User: The target is an OmpR/PhoB-type domain-containing protein from Flavobacteriia: MPKKEFELLSLLSSKPDKVFKREKIMEKVWGEKVIVGDRTIDVHIRKLREKIGDKYFKTIKGVGYKFIIEE

The starting binder is an antibody Fv, numbered sequentially along each chain: VH: EVQLQESGPSLVKPSQTLSLTCSVTGVSITSVSQNWIRKFPGNKFEYMGYITDDGNLNYNPSLKSRISFTRDTSKNQFYLKLNSVTTEDTATYYCAIRRVRIWGAGTTVTVSS VL: DVVMTQSPVSLPVSLGDQASISCRSSQSFVLLVLLTLHHWFLQKPGQSPKLLIYKLSNRASGVPDRFSGSGSGTDFTFKISRVEAEDLGVYFCFQNFFLPSTFGGGTKLEIK

Predicted complex (target, then binder):
């Protein structure tokens, strides 16, 4: 698993059911001084979904992402 | 009470398509995941794949070329098709929802000429 | 695929004995939250599987406190403190994190 994908998983899974806003995800995973687009998060989420499935990642439209353990 | 019931043929000939239906009562399939699992003779389970509450599909790679899932939310039913069956597909087929929390009773399918 | 290896395959016991079943994963669950995606089922003859332990160590509703689960990394354990006749059947571990989700090969709990 690539380093940034693991860091994203670790962040989201550290507080299940918490909605992490896109700006916080960028800050925590890529850092405050790195200028990357919102598409970077979406690409990494897609790669995680390919590896562990889409059942654990909910997109909160216009806000960010959360990790869910149970339905 | 939430209940699941599998239905379909008990006998299928090699090279044919196996089609199964899971009928759900007590909860809408749009609010839960839909899952298919089979158990071979000898106590070996295989998780076949799932449909998310939003309708997204995931198939076990071992079955990817032969399997398809569909659903009908108006009938509260979801479906399995497995193409080109062989005797190795002889198993008890289970549907499940809320991932693997709630299971149907299972339906035994024999593939034999 | 992640292989879940159960031992023993068959576990003959006397009523009242303690029983212990091992499940080993071919991949490590390195994040603690991922351990919650490990479960245990019991299947009795002629019945569908029944969830006993979910999220590593939580008993499902109606499951007696003589049943317990634990584990970390690659190693998971299921225990029955005092076996009763109603506990007989085949026990399966299950992982629901790595794709595809996989079951262990089963452990048959039976009377000596």
């Amino acid at each position: 698993m690539p380093k940034k994908e693991f860091e994203l998983l670790s962040l989201l899974s550290s507080k299940p059911d918490k909605v992490f806003k896109r700006e916080k995800i960028m800050e925590k995973v890529w850092g405050e001084k790195v200028i990357v687009g919102d598409r970077t998060i979406d690409v990494h989420i897609r790669k995680l979904r390919e590896k562990i499935g889409d059942k654990y990642f909910k997109t909160i439209k216009g806000v960010g992402y959360k990790f869910i353990i149970e339905e | 009470e939430v209940q699941l019931q599998e239905s379909g043929p008990s006998l299928v000939k090699p090279s044919q398509t196996l089609s199964l239906t899971c009928s759900v009562t007590g909860v809408s399939i749009t609010s839960v995941s839909q899952n298919w699992i089979r158990k071979f003779p000898g106590n070996k389970f295989e998780y076949m794949g799932y449909i998310t509450d939003d309708g997204n599909l995931n198939y076990n790679p071992s079955l990817k070329s032969r399997i398809s899932f569909t659903r009908d939310t108006s009938k509260n039913q979801f479906y399995l098709k497995l193409n080109s069956v062989t005797t190795e597909d002889t198993a008890t087929y289970y549907c499940a929802i809320r991932r693997v929390r709630i299971w149907g009773a299972g339906t035994t399918v024999t593939v034999s000429s | 695929d992640v292989v879940m290896t159960q031992s023993p395959v068959s576990l003959p016991v006397s009523l009242g004995d303690q029983a212990s079943i091992s499940c080993r994963s071919s991949q490590s669950f390195v994040l603690l939250v991922l351990l919650t995606l490990h479960h245990w089922f019991l299947q009795k003859p002629g019945q569908s599987p029944k969830l006993l332990i979910y999220k590593l160590s939580n008993r499902a509703s109606g499951v007696p406190d003589r049943f317990s689960g634990s584990g970390s990394g690659t190693d998971f354990t299921f225990k029955i403190s005092r076996v009763e006749a109603e506990d007989l059947g085949v026990y399966f571990c299950f992982q629901n994190f790595f794709l595809p989700s996989t079951f262990g090969g089963g452990t048959k709990l039976e009377i000596k």

All structures and binding outcomes here are computed predictions, not measurements.

What does the substitution VH S33Y do?

Reply: VH Ser33, in CDR-H1, hydrogen-bonds to target Glu71 through both side chain and backbone. With tyrosine, predicted binding is essentially unchanged, so the starting design remains the incumbent. The ring rests against target Lys55 and Glu71 and the backbone bond survives, but Glu71 loses the side-chain bond and its salt bridge to VH Arg99. Gains and losses may cancel.

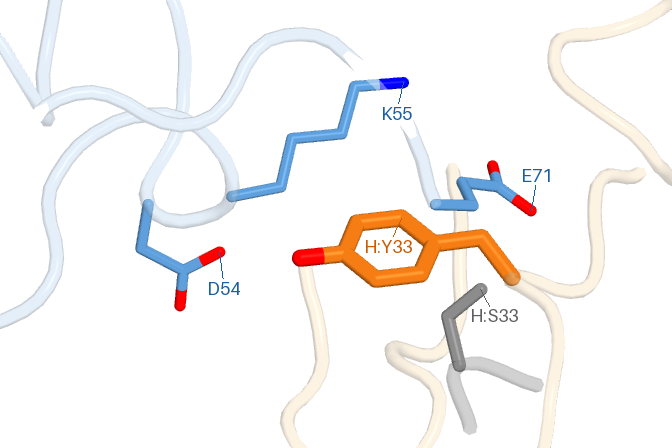
VH S33Y, with the old side chain gray, the new one orange, and target Asp54, Lys55 and Glu71 blue. Each close-up shows one of several predicted models, with close polar atoms joined by dashes; a bond that most other predictions lack is treated as absent in the text.

User: What about VH S33Y + T52R?

Reply: VH Ser33 bonds to target Glu71, while VH Thr52, in CDR-H2, only grazes target Asp54. This mutant comes out ahead in the prediction and becomes the incumbent. VH Arg52 lies against Asp54 and forms a salt bridge with it. Since the tyrosine alone is neutral, the long, positive arginine probably supplies the gain, though it may need the tyrosine alongside.

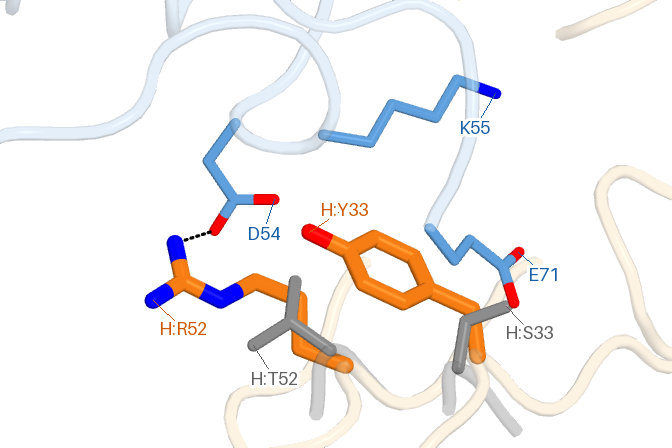
VH S33Y + T52R with target Asp54, Lys55 and Glu71.

User: How does VL V33I + N96E + F97L compare?

Reply: In the incumbent, VL Val33 has no stable contact, VL Asn96 hydrogen-bonds to target Lys55 and Tyr56, and VL Phe97 sits against target Ile52 and Tyr56. Predicted affinity stays level, and nothing is kept. The isoleucine reaches target Ser13, Pro16 and Ile69, the glutamate pairs with Lys55, and the leucine holds only Ile52. VH Tyr50 and Arg99 lose hydrogen bonds to the target backbone, possibly offsetting the additions.

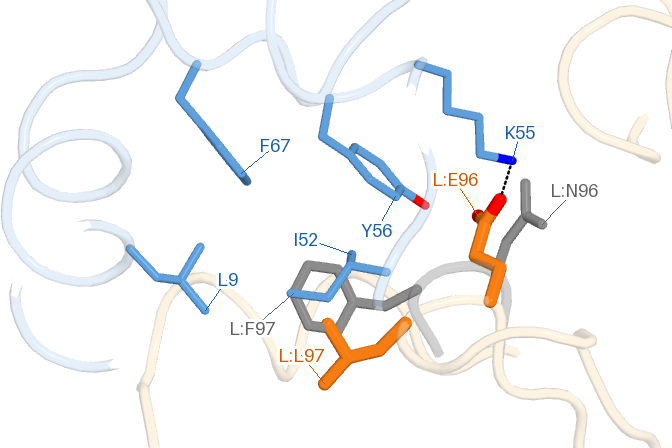
VL N96E + F97L near target Ile52, Lys55 and Tyr56.

User: And VH V32A + VL K55I?

Reply: VH Val32 brushes target Glu71, and VL Lys55, in CDR-L2, forms a salt bridge with target Glu70. The prediction is roughly a tie, so the incumbent stays. Neither new residue holds a contact, and the binder shifts: VH Tyr33 leaves Glu71 while VL Gln27 reaches target Met1. The new arrangement may compensate for the missing salt bridge.

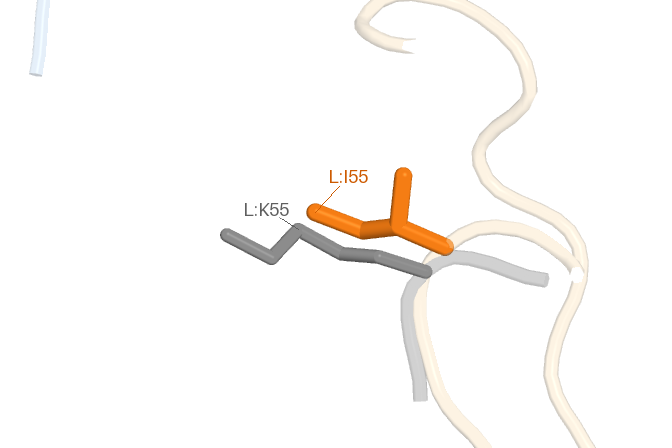
VL K55I, with the old binder overlaid on the new pose and no target residue near enough to draw.

User: What does VL F97L do alone?

Reply: VL Phe97, in CDR-L3, touches target Ile52 and Tyr56. Predicted binding is about the same with leucine, which is not adopted. It keeps Ile52 and gives up Tyr56, which gains a hydrogen bond from VL Asn96. A smaller hydrophobic side chain appears sufficient here.

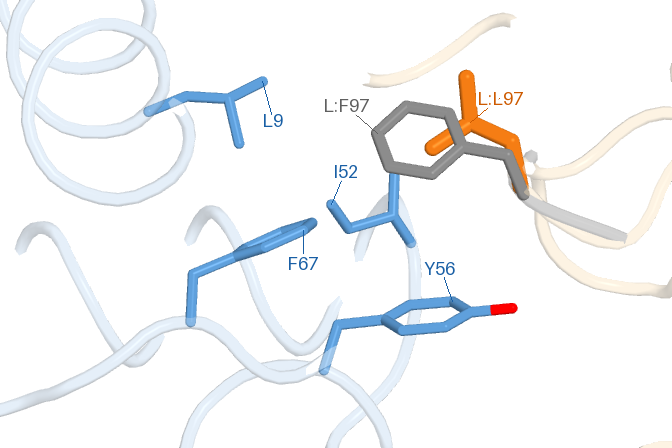
VL F97L among target Leu9, Ile52, Tyr56 and Phe67.

User: What happens with VH Y33W?

Reply: VH Tyr33 lies against target Lys55 and Glu71, with a backbone hydrogen bond to the latter. Predicted affinity decreases sharply, and tyrosine stays. The mutant cannot be placed reliably on the target, so its contacts offer no explanation. The larger indole may simply not fit.

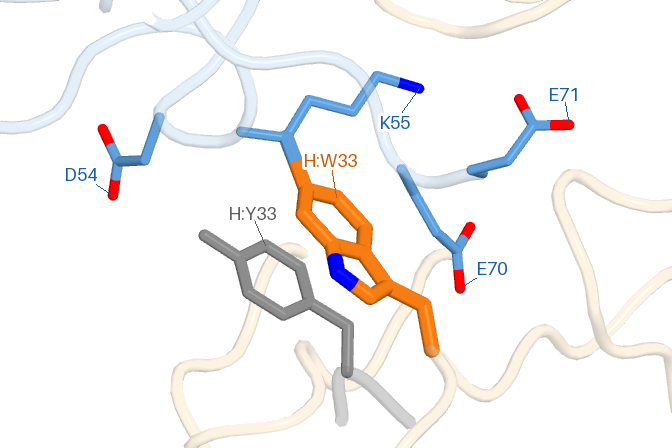
VH Y33W with target Asp54, Lys55, Glu70 and Glu71.

User: How about VL V33I + F97L + F98Y?

Reply: VL Val33 lacks a steady partner, VL Phe97 touches target Ile52 and Tyr56, and VL Phe98 skims Ile52. This mutant is expected to be a stronger binder, and all three substitutions carry forward. VL Ile33 meets target Ser13, Pro16 and Ile69, while neighbouring VL Leu34 gains target Leu9 and Phe67. VL Leu97 keeps Ile52, and VL Tyr98 just reaches target Lys51. Fuller hydrophobic packing by CDR-L1 is a plausible reason, but no single substitution can be credited.

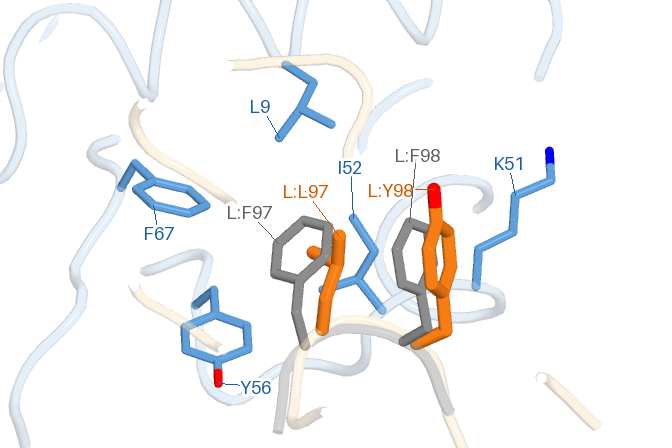
VL F97L + F98Y near target Lys51, Ile52 and Tyr56.

User: What comes of VH V32K + VL H38L + VL N96E?

Reply: VH Val32 grazes target Glu71, VL His38 has no lasting contact, and VL Asn96 bonds to target Lys55 and Tyr56. The mutant comes out behind in the prediction and is dropped. The binder shifts, leaving the glutamate unpaired, while VH Tyr33 loses Glu71 and VH Tyr50 loses a hydrogen bond to target Asp54. VL His38 might support the loops indirectly, but its effect is not isolated.

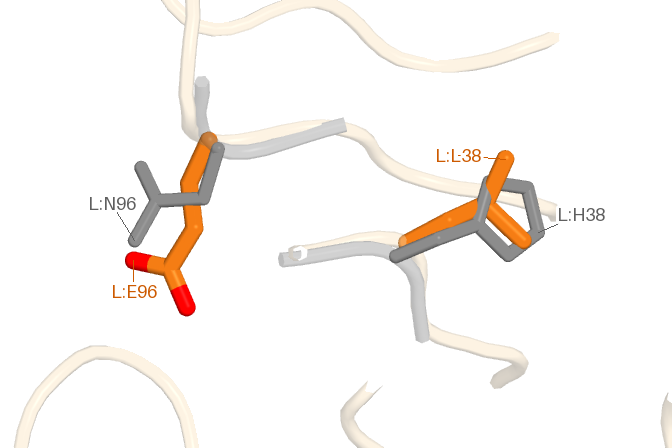
VL H38L + N96E, with the old binder overlaid on the new pose and no target residue within drawing range.

User: And VH R98S + VL V30T?

Reply: VH Arg98 makes only glancing contact with target Glu71, and VL Val30 rests on target Phe6. Predicted binding is reduced, so neither is kept. The serine still grazes Glu71, but the threonine hardly reaches Phe6, and VL Leu34 loses target Phe67. Putting a hydroxyl in place of a methyl beside an aromatic ring may loosen this patch, although the VH substitution could contribute.

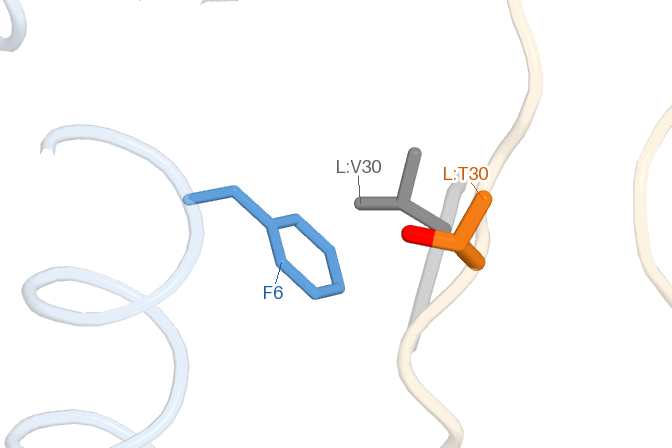
VL V30T beside target Phe6.

User: What about VH V32Y + VH Y33S + VL V30Q?

Reply: VH Val32 brushes target Glu71, VH Tyr33 contacts target Lys55 and Glu71, and VL Val30 covers target Phe6. The mutant is expected to be a much weaker binder and is discarded. No dependable pose emerges. Losing the tyrosine's packing while placing a polar group at Phe6 could be responsible, but that is conjecture.

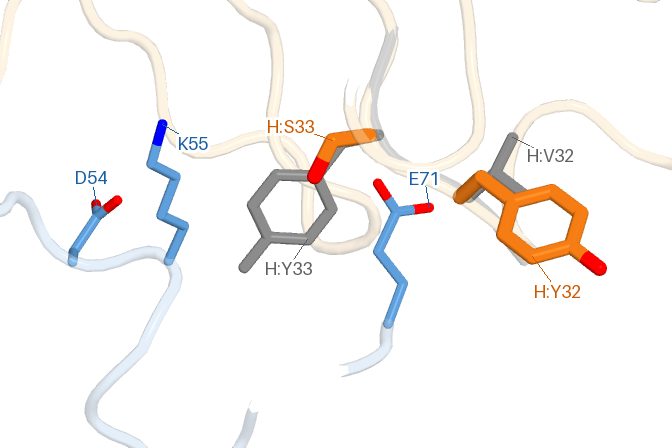
VH V32Y + Y33S overlaid on the earlier design's pose, with target Asp54, Lys55 and Glu71.

User: What does VL T36L do?

Reply: VL Thr36, in CDR-L1, lightly touches target Ile69. Predicted affinity increases, making this the incumbent. The leucine has no consistent target contact here, so contacts do not explain the gain. It might help shape the largely hydrophobic loop.

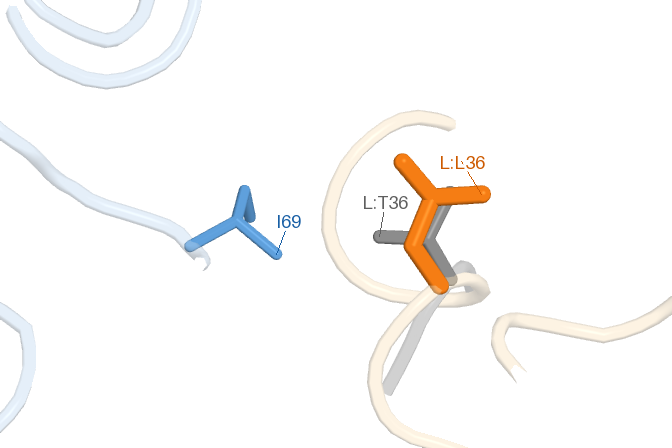
VL T36L beside target Ile69.

User: How does VH R101K + VL V30P + VL S101Y fare?

Reply: VH Arg101 forms a salt bridge with target Glu70, VL Val30 sits on target Phe6, and VL Ser101 skims target Lys55. In the prediction it falls behind the incumbent, which stays. The proline touches target Phe6, Leu9 and Ser10, but the pose moves and neither the lysine nor the new tyrosine finds a partner. VH Tyr33 loses target Glu71, and VH Tyr50 loses a bond to target Asp54. Those losses probably outweigh the new contacts.

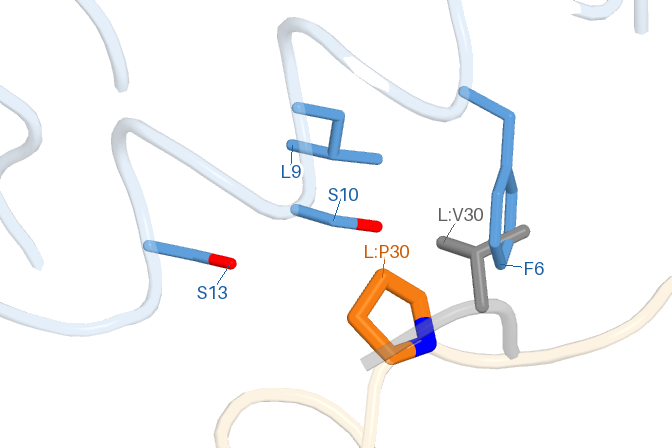
VL V30P, with the old binder overlaid on the new pose, near target Phe6, Leu9, Ser10 and Ser13.

User: And VH V32K by itself?

Reply: VH Val32 is at the fringe of target Glu71. Predicted binding is effectively unchanged, and valine stays. Lysine also only grazes Glu71, forming no salt bridge despite the opposite charge. This suggests that the earlier loss with VL H38L + N96E owes more to those VL substitutions.

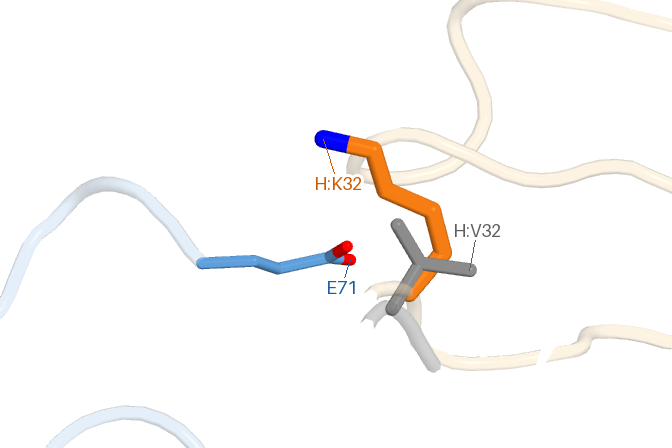
VH V32K beside target Glu71.

User: What about VH R99V + VH R101P + VL I33V?

Reply: VH Arg99, in CDR-H3, hydrogen-bonds to the backbone of target Lys55 and Ile69 and lies along target Lys55, Tyr56 and Glu71. VH Arg101 pairs with target Glu70, and VL Ile33 covers target Ser13, Pro16 and Ile69. Predicted binding is greatly reduced, and the mutant is rejected. VH Val99 retains only a backbone bond to Glu71, the proline loses Glu70, and VL Val33 reaches only Ser13. Shorter side chains probably cannot span these gaps, though each one's share of the loss is unknown.

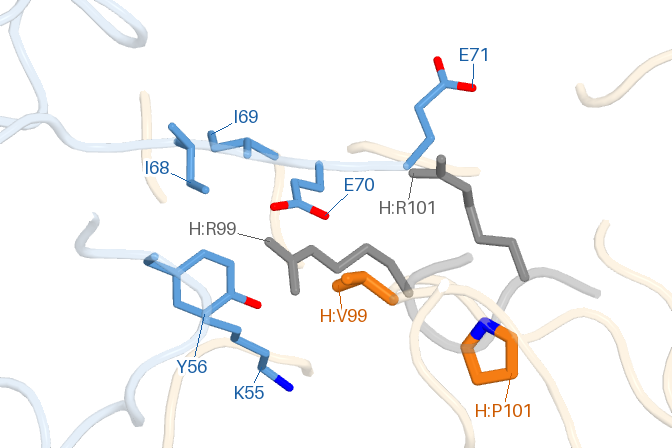
VH R99V + R101P with target Lys55, Tyr56, Ile69, Glu70 and Glu71.

User: What happens with VH S31H + VH D53I + VL L97F?

Reply: VH Ser31 and Asp53 lightly touch target Glu71 and Lys58, respectively, and VL Leu97 rests on target Ile52. Predicted affinity drops steeply, so the incumbent holds. There is no trustworthy pose to interpret. Phenylalanine and leucine are about equivalent at VL 97 in an earlier comparison, so suspicion falls on the VH substitutions.

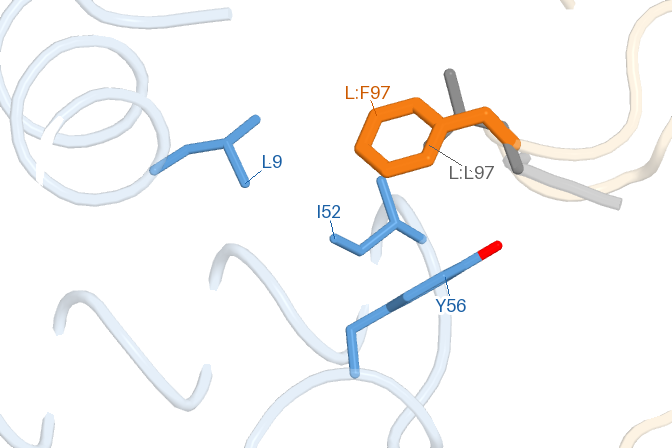
VL L97F near target Leu9, Ile52 and Tyr56.

User: And VH R52Y + VH R99V + VL L37V?

Reply: VH Arg52 pairs with target Asp54, VH Arg99 grips the target backbone at Lys55 and Ile69, and VL Leu37 touches target Tyr56. This mutant comes out far behind in the prediction and is set aside. VL Val37 still meets Tyr56, but VH Tyr52 loses Asp54 and VH Val99 merely brushes target Glu70. VH Tyr33 also lets go of target Glu71. Removing the arginines is the likeliest cause.

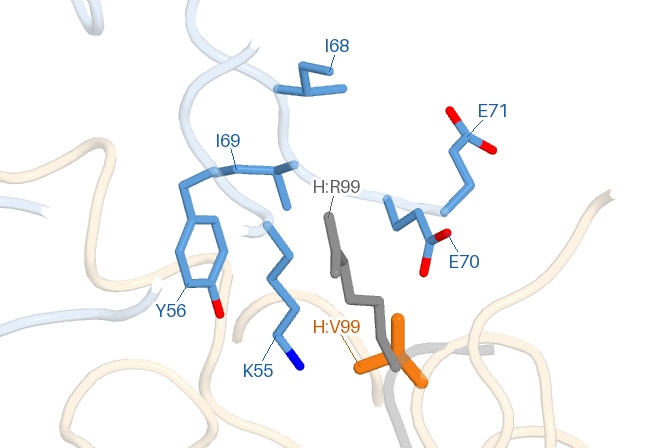
VH R99V with target Lys55, Tyr56, Ile69, Glu70 and Glu71.

User: How does VH R101K + VL N96E + VL S101Y compare?

Reply: VH Arg101 pairs with target Glu70, VL Asn96 bonds to target Lys55 and Tyr56, and VL Ser101 scarcely reaches that lysine. Predicted binding is improved, and this becomes the incumbent. VH Lys101 gives up Glu70, but VL Glu96 forms a salt bridge with target Lys55. VL Tyr101 lies against the same lysine and hydrogen-bonds to the backbone of target Ile52. Both VL substitutions appear separately in earlier mutants that bring no gain, so they may work together, one matching the lysine's charge and the other covering its carbon chain.

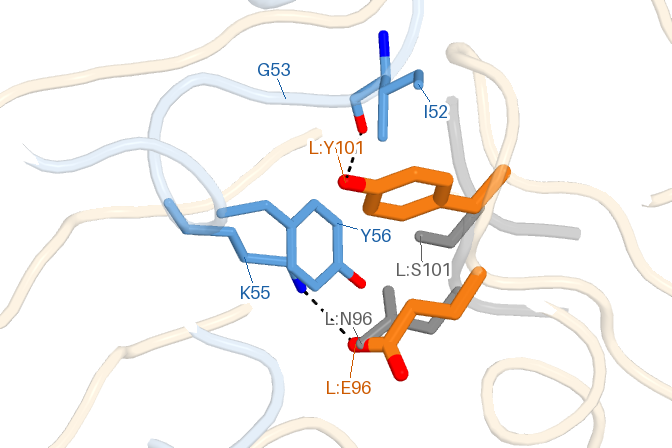
VL N96E + S101Y with target Ile52, Gly53, Lys55 and Tyr56.

User: What about VH V32K + VH R98S + VL L35T?

Reply: VH Val32 and Arg98 only skim target Glu71, and VL Leu35 has no regular contact. Predicted affinity is about the same, so nothing carries forward. The replacements are equally peripheral, and the lost packing of VH Tyr50 on target Asp54 and VL Leu31 on target Leu9 seems to cost little. Tolerance of VH R98S here points toward VL V30T as the problem in their earlier pairing.

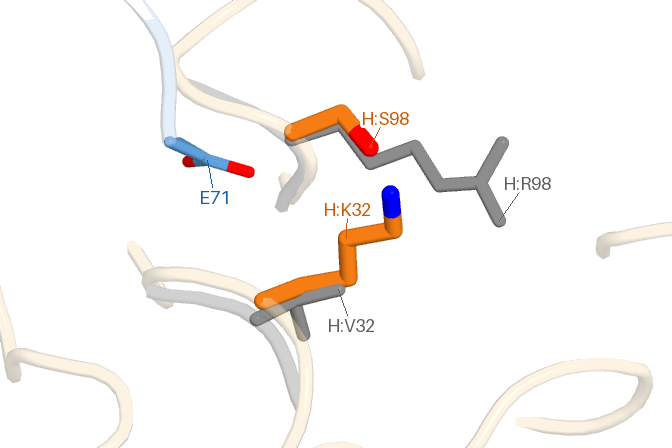
VH V32K + R98S beside target Glu71.

User: Which design is best overall, and what does this target want from a binder?

Reply: The best carries VH S33Y + T52R + R101K and VL V33I + T36L + N96E + F97L + F98Y + S101Y. It is expected to be a far stronger binder than the start, and its interface is modelled with confidence.

Its sequence is: VH: EVQLQESGPSLVKPSQTLSLTCSVTGVSITSVYQNWIRKFPGNKFEYMGYIRDDGNLNYNPSLKSRISFTRDTSKNQFYLKLNSVTTEDTATYYCAIRRVKIWGAGTTVTVSS VL: DVVMTQSPVSLPVSLGDQASISCRSSQSFVLLILLLLHHWFLQKPGQSPKLLIYKLSNRASGVPDRFSGSGSGTDFTFKISRVEAEDLGVYFCFQELYLPYTFGGGTKLEIK

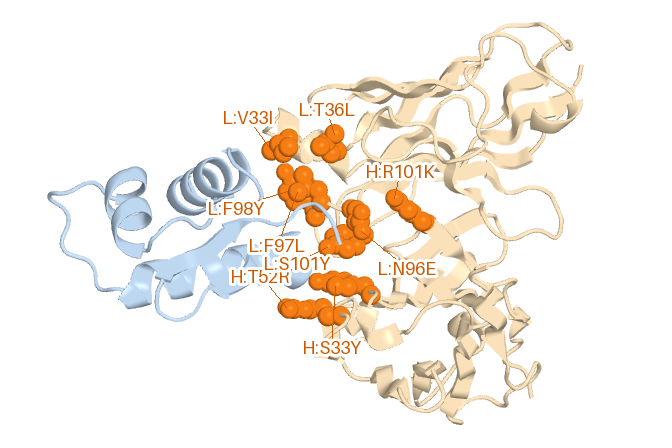
The final complex, with the target pale blue, the binder pale orange, and side chains that differ from the start as orange spheres.

The predictions favor a hydrophobic CDR-L1: valine at VL 30 and leucine at VL 31 and 34 over target Phe6 and Leu9, isoleucine at VL 33 reaching target Pro16 and Ile69, and leucine at VL 36 and 37 by target Ile69 and Tyr56. In CDR-L3, VL Leu97 and Leu99 cover target Ile52.

They also favor surrounding target Lys55 with glutamate at VL 96 and tyrosines at VL 101, VH 33 and VH 50. The target's acidic residues suit positive partners, with VH Arg52 at Asp54 and VL Lys55 at Glu70, while VH Arg99 holds target Glu71 and the backbone of Ile69.

The predictions argue against tryptophan at VH 33 and, less directly because the evidence comes from combined substitutions, against polar residues at VL 30 or removing the arginines at VH 52 and 99. Added charge seems useful only where it can reach a partner without displacing the contacts around it.